Target, a tetratricopeptide repeat protein from Ensifer (possibly a single domain of it): MRQVLEKLLQDGKDDALLRFTLGSICLQEADFDTALAHVERAIAFDPDYSAAWKLRGAILLKLGRHQEAIQVWREGRTVAERKGDLQAAKEIGVFLKRLERQCLAANGNE

Starting binder, a nanobody numbered sequentially along its chain: QVQLVESGGGLVQAGGSLRLSCAASGSISAILLSGWYRQAPGKQRELVAAIFVRGVVFYADSVKGRFTLSRDNAKNTVYLQMNSLKPEDTAVYYCNVLSDDLYWGQGTQVTVSS

Predicted starting complex, target first:
């Protein structure tokens, strides 16, 4: 499936949804750097794309870039709240709380 | 979490038709891609057809003009209509869905006799 989506991109069908979908499938294939580049483009096309913010943090977590994932999910939660996407805001909040707790435990502060 | 239920496989003579269906159930997130792969004995699994959430459909060159992929969003079901079947189409056919995760069906056998 990835190759077919990449063909669409080569044909000039570039938009937020295509980039988000490419980010999602690259994540599932463990191609995390490529996944991150795609999801960042999705957000550039549509900064209010709550699912893309959630995905960006998940990719950063897979890359081990935990402080960046925290920052992205904080911003993503704000975007979701402002747009009224309360379910996305709640989901991002759960992920953020879990990761913040893990980072505190790793630093010995908890 | 998505659970996939496949149906419609079987034995058919060359030139015949089959219709595969794959129903997605459970805690259904937005489906981004769905479609069918197939795997013949001793071969790698290959993409047969896929539909992107916007309705753009992709076909492998070997099935273009013979197979039709369609989707019923109300039932979260994707269909593969397989016409003019050839012995080379003999394989296990797998449903595949990308949503919050990548899900695979258990597979359904399609056997095309000459």
């Amino acid at each position: 499936m990835r190759q077919v989506l990449e063909k669409l991109l080569q044909d000039g069908k570039d938009d937020a949804l295509l980039r988000f979908t490419l980010g999602s499938i690259c994540l599932q294939e463990a191609d995390f750097d490529t996944a991150l580049a795609h999801v960042e483009r999705a957000i550039a096309f549509d900064p209010d794309y709550s699912a893309a913010w959630k995905l960006r943090g998940a990719i950063l977590l897979k890359l081990g870039r935990h402080q960046e994932a925290i920052q992205v999910w904080r911003e993503g939660r704000t975007v979701a709240e402002r747009k009224g996407d309360l379910q996305a805001a709640k989901e991002i909040g759960v992920f953020l709380k879990r990761l913040e707790r893990q980072c505190l435990a790793a630093n010995g502060n908890e | 979490q998505v659970q996939l239920v496949e149906s419609g496989g079987g034995l058919v003579q060359a030139g015949g038709s089959l219709r595969l269906s794959c129903a997605a159930s459970g805690s259904i997130s937005a489906i981004l891609l769905s479609g069918w792969y197939r795997q013949a004995p001793g071969k790698q699994r290959e993409l047969v057809a896929a539909i992107f959430v916007r309705g753009v459909v992709f076909y492998a060159d070997s099935v273009k003009g013979r197979f039709t992929l369609s989707r019923d969003n109300a039932k979260n079901t994707v269909y593969l209509q397989m016409n003019s079947l050839k012995p080379e189409d003999t394989a296990v056919y797998y449903c595949n869905v990308l949503s919050d995760d990548l899900y695979w069906g258990q597979g359904t056998q399609v056997t095309v006799s000459s």

The site is a mostly hydrophobic, helical patch near the start of the target chain. The target's M1 nestles among binder residues L33, Y37, L47, A50 and N96. The binder's CDR2 covers the target's V4, L5, L17, L18 and T21 and forms a salt bridge with D15, while CDR3 reaches S24, I25 and Q28. All structures and effects here come from a prediction model, and real binding may differ.

## Variant 1: F52Y

F52Y in CDR2 sends computed binding sharply up. The binder's F52 lies against the target's L5, L17, L18 and T21. Tyrosine trades L17 for L8 and adds a hydrogen bond to the backbone of L18. The gain probably comes from keeping a ring among the leucines while adding a polar anchor. This becomes the running best.

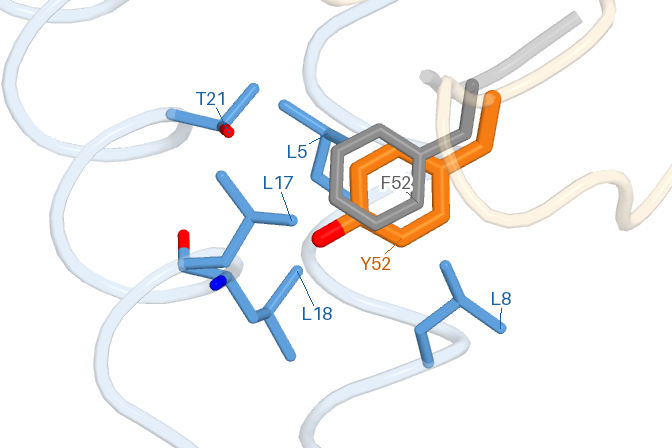
F52Y beside the target's L5, L8, L17, L18 and T21, with the old side chain gray, the new one orange and target residues blue. These views use one predicted model apiece and draw its polar contacts as dashes; the description keeps to bonds found in a majority of the models.

## Variant 2: A50L

With A50L in CDR2, computed binding goes down. Leucine touches the target's M1 as alanine does, but the binder's Y37 and N96 no longer pack around that methionine. The larger side chain seems to crowd its pocket, and A50 stays.

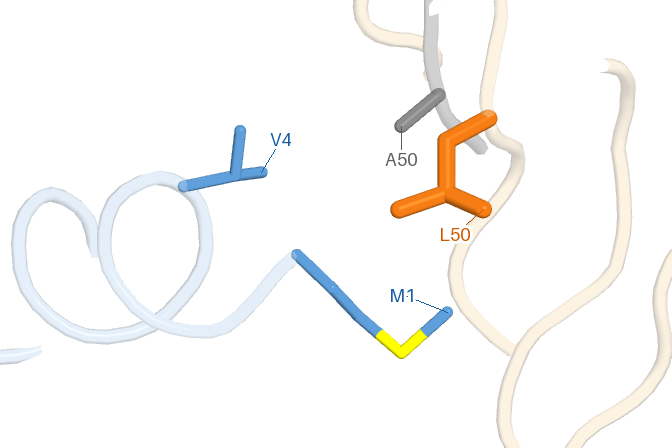
A50L with the target's M1 and V4.

## Variant 3: F58Y

The CDR2 replacement F58Y leaves computed binding about level. Phenylalanine touches the target's V4 and L8, whereas tyrosine keeps only V4 and makes no hydrogen bond to the target. Either ring appears acceptable, and the running best is unchanged.

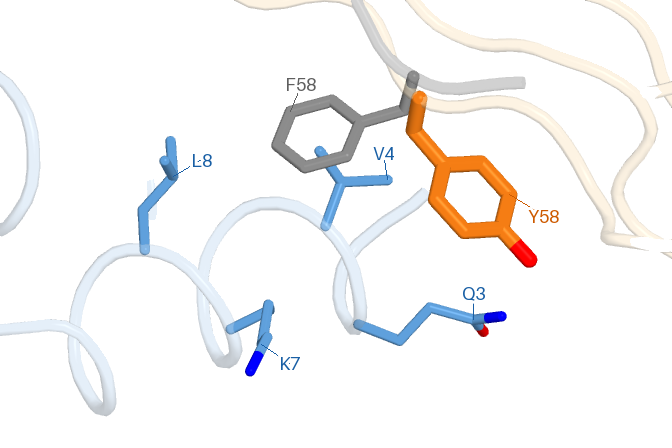
F58Y near the target's Q3, V4, K7 and L8.

## Variant 4: L32F, Y52G, L102Y

Combining L32F, Y52G and L102Y drives computed binding far down, with no reliable pose. In the running best, L32 meets the target's F20 and T21, Y52 sits among the leucines, and L102 meets Q28. Losing the tyrosine's ring and hydrogen bond is a plausible cause, but this variant cannot separate the replacements. None is kept.

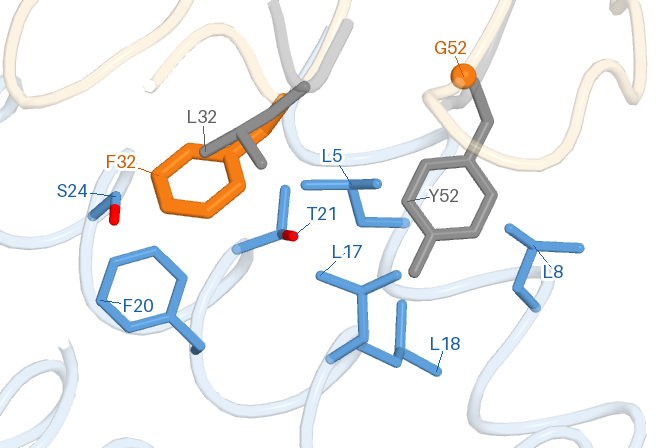
L32F and Y52G, overlaid on the earlier pose, with the target's L5, L8, L17, L18, F20, T21 and S24.

## Variant 5: V57I

V57I in CDR2 makes little difference to computed binding. Neither side chain is in consistent contact with the target, so the extra carbon presumably has nothing to bury against. The running best stands.

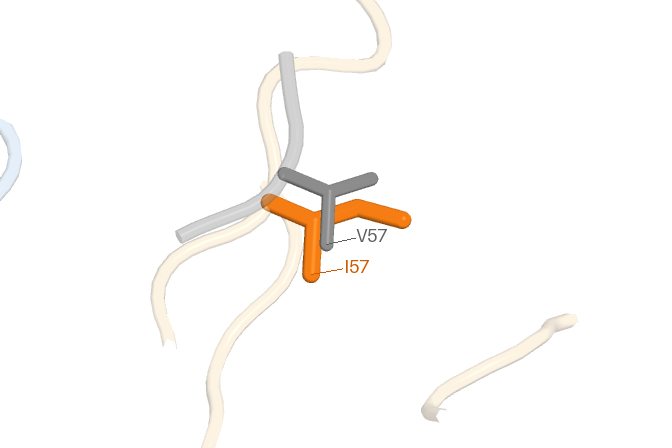
V57I, with no target residue near enough to draw.

## Variant 6: V53L, N96F, D101L

Computed binding drops steeply with V53L, N96F and D101L together, and the model settles on no dependable complex. Beforehand, V53 touches the target's L17, N96 borders M1, and D101 only grazes Q28. A ring at 96 could overfill the methionine's pocket, though the other replacements may also contribute. All are dropped.

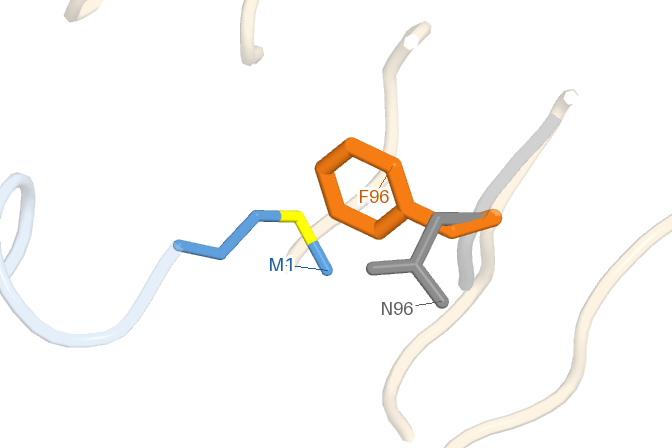
N96F, overlaid on the earlier pose, beside the target's M1.

## Variant 7: L33I, V57I, F58Y

The combination of L33I, V57I and F58Y brings computed binding up. In CDR1, I33 keeps leucine's contacts with the target's M1 and L5 and adds V4. I57 stays clear of the target, Y58 retains V4 but not L8, and the binder's L98 gains contact with S24.

V57I and F58Y each change little alone, which suggests a better fit from isoleucine's branching at 33. L33I is not tested alone, however, so the gain belongs to the set. All three enter the running best.

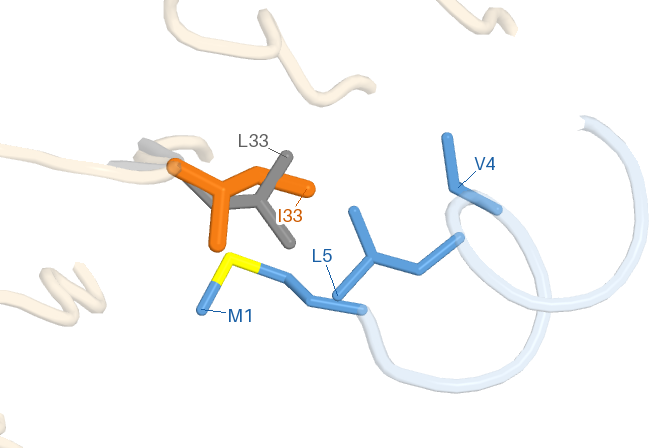
L33I with the target's M1, V4 and L5.

## Variant 8: Y52F

Under Y52F, computed binding goes down heavily and the pose becomes uncertain. Only the hydroxyl is removed, pointing to the importance of the hydrogen bond to the target's L18 backbone. The starting design does dock with phenylalanine here, so the severity may depend on the replacements adopted since. Y52 stays.

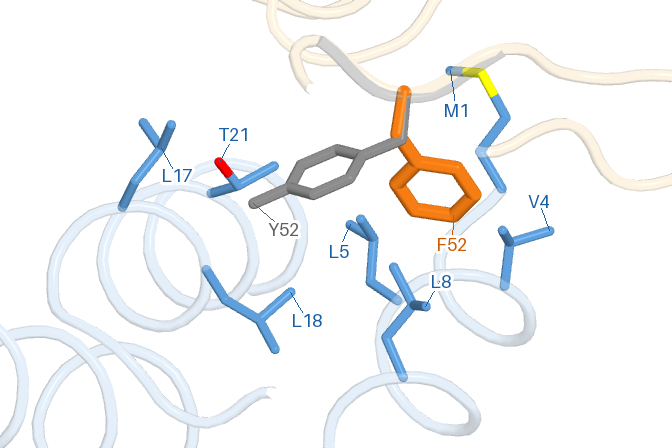
Y52F, overlaid on the earlier pose, with the target's M1, V4, L5, L8, L17, L18 and T21.

## Variant 9: G35M

G35M in CDR1 takes computed binding far down, and no trustworthy pose emerges. The binder's G35 just brushes the target's M1. A long side chain here probably claims the space that the target's methionine needs, and glycine is retained.

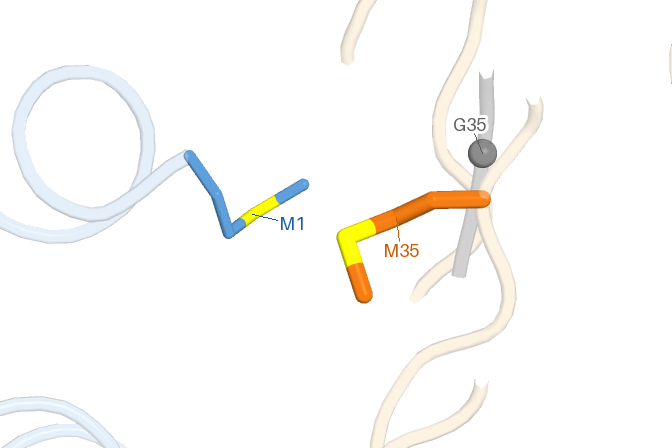
G35M next to the target's M1.

## Variant 10: L32I, L98I, L102H

With L32I, L98I and L102H, computed binding holds roughly steady, although the pose shifts. Position 32 keeps the target's F20 and swaps T21 for L17, while 98 keeps I25 and swaps S24 for T21. H102 adds I25 and a hydrogen bond to its existing neighbor, Q28.

Elsewhere, the binder's I57 reaches the target's V4, its D100 touches the target's A51, and its D101 forms a salt bridge with the target's K54. Against this, I33 loses V4, and Y52 loses both its packing and its hydrogen bond with L18. Gains and losses appear to cancel, and the set is not adopted.

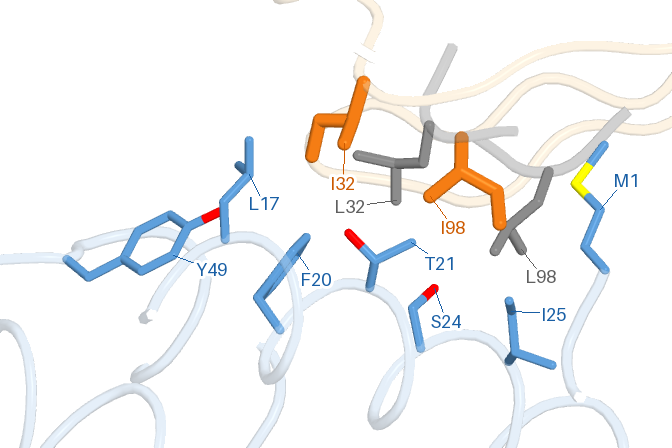
L32I and L98I with the target's M1, L17, F20, T21, S24, I25 and Y49.

## Variant 11: I33F

I33F pushes computed binding a long way down. Isoleucine spans the target's M1, V4 and L5, but phenylalanine touches only M1, and the binder's Y37 and N96 lose their packing with it. A rigid ring seems too bulky for a space that accepts leucine or isoleucine. I33 remains.

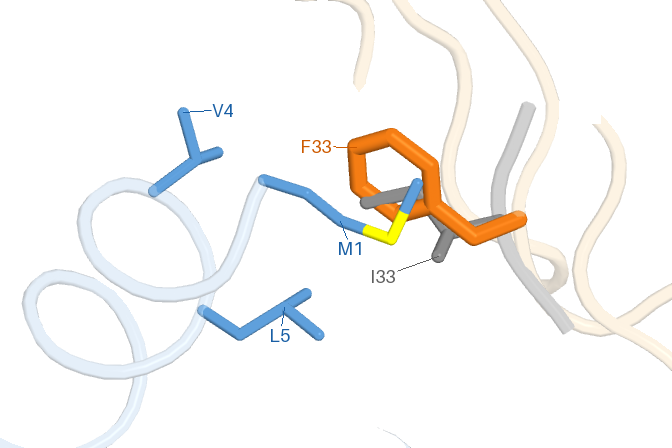
I33F with the target's M1, V4 and L5.

## Variant 12: Y58S

A large fall in computed binding follows Y58S. Serine touches the target's M1 instead of V4. The binder's I33 moves from V4 and L5 toward T21 and I25, and Y37 loses its hydrogen bond to the M1 backbone. Since phenylalanine and tyrosine both serve at 58, a ring against V4 probably keeps the first helix seated. Y58 is kept.

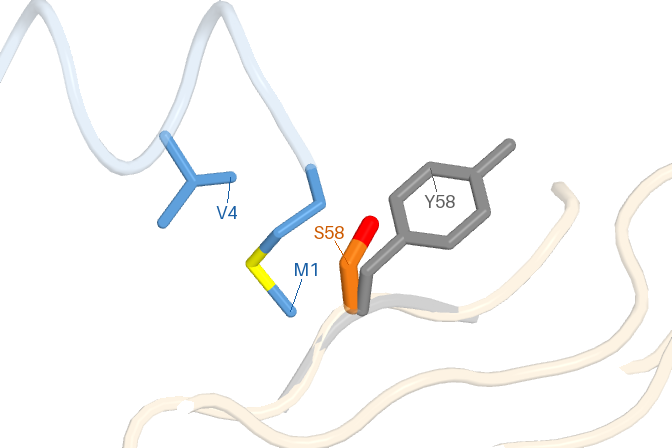
Y58S, with the old binder overlaid on the new pose, beside the target's M1 and V4.

## Variant 13: G55R

Computed binding goes down with G55R in CDR2. Glycine has no stable target contact, and arginine only skims L8. The binder's L47 and I57 pick up the target's V4, and I57 also L8. However, I33 loses V4, and R54 loses both L17 and its salt bridge with D15. Glycine may allow the loop shape that positions R54, and it stays.

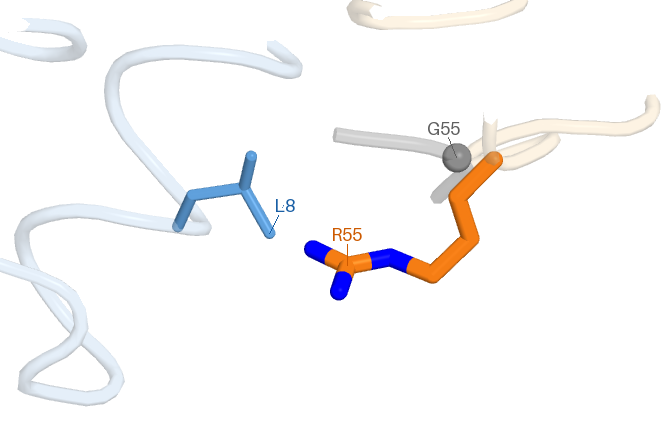
G55R near the target's L8.

## Variant 14: Y52G

Y52G on its own sends computed binding steeply down, without a credible pose. It removes the side chain that meets the target's L5, L8, L18 and T21, along with the hydrogen bond, presumably leaving a hollow in the interface. This could be enough to explain variant 4, though the background differs. The running best keeps Y52.

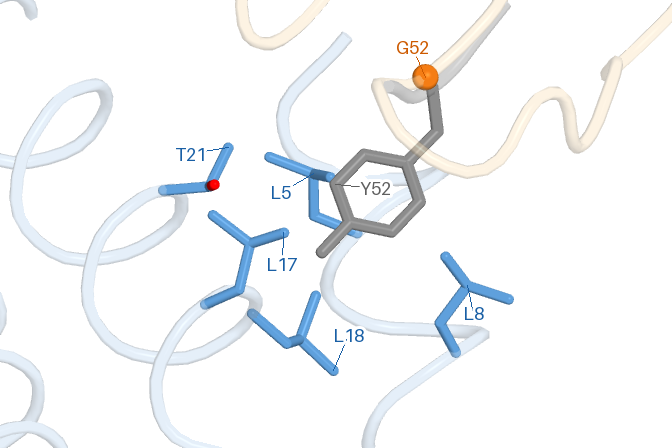
Y52G, overlaid on the earlier pose, with the target's L5, L8, L17, L18 and T21.

## Variant 15: Y52F, L98Y, L102M

Together, Y52F, L98Y and L102M bring computed binding far down and leave the docking unresolved. They remove the hydroxyl at 52 and alter the CDR3 leucines facing the target's S24, I25 and Q28. Y52F alone already causes such a drop, so little can be concluded about the other two. None carries forward.

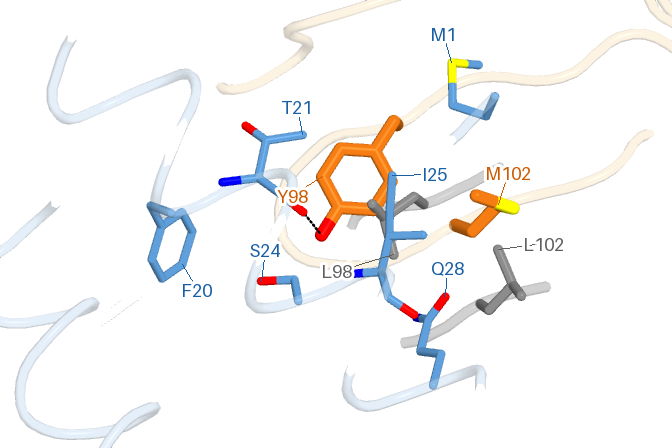
L98Y and L102M with the target's M1, F20, T21, S24, I25 and Q28.

## Variant 16: L98Y

For L98Y alone, computed binding goes sharply down, again with no dependable pose. The binder's L98 rests against the target's S24 and I25. Isoleucine is tolerated here as part of variant 10, so tyrosine is probably too large or too polar for this spot. L98 stays.

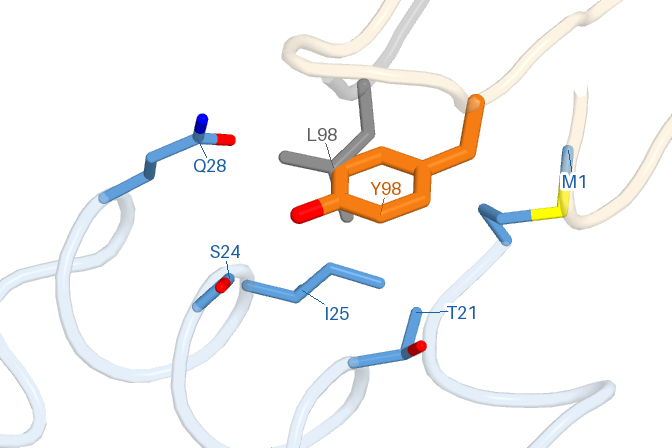
L98Y with the target's M1, T21, S24, I25 and Q28.

## The resulting design

The overall best is variant 7, carrying L33I, F52Y, V57I and F58Y. Its computed binding is far above that of the start, and its interface is confidently predicted.

Final sequence: QVQLVESGGGLVQAGGSLRLSCAASGSISAILISGWYRQAPGKQRELVAAIYVRGVIYYADSVKGRFTLSRDNAKNTVYLQMNSLKPEDTAVYYCNVLSDDLYWGQGTQVTVSS

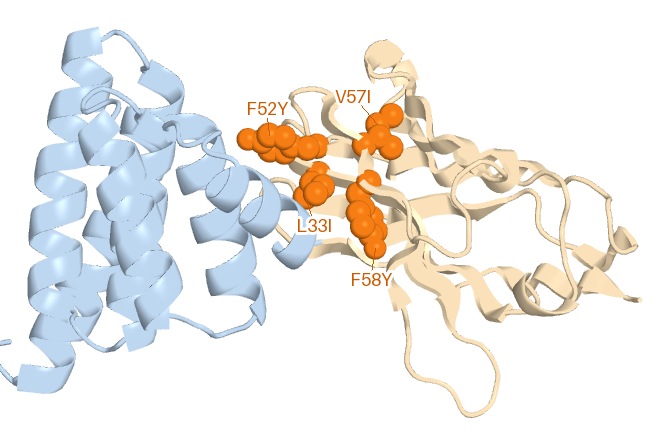
The final complex, with the target pale blue, the binder pale orange and side chains that differ from the start as orange spheres.

## What this target wants

The predictions favor tyrosine at binder position 52, with its ring among the target's L5, L8, L18 and T21 and a hydrogen bond to the L18 backbone. They also favor a snug pocket for the target's M1: a branched aliphatic residue at 33, small residues at 35 and 50, and Y37, L47 and N96 completing the lining.

Around this core, the modelled interface prefers an aromatic ring at 58 against the target's V4 and an aliphatic side chain at 98 against I25. It retains G55 beside R54, which pairs with the target's D15. Position 57 accepts valine or isoleucine.

The changes predicted to hurt are extra bulk around the target's M1, loss of the hydroxyl or ring at 52, serine at 58, arginine at 55 and tyrosine at 98.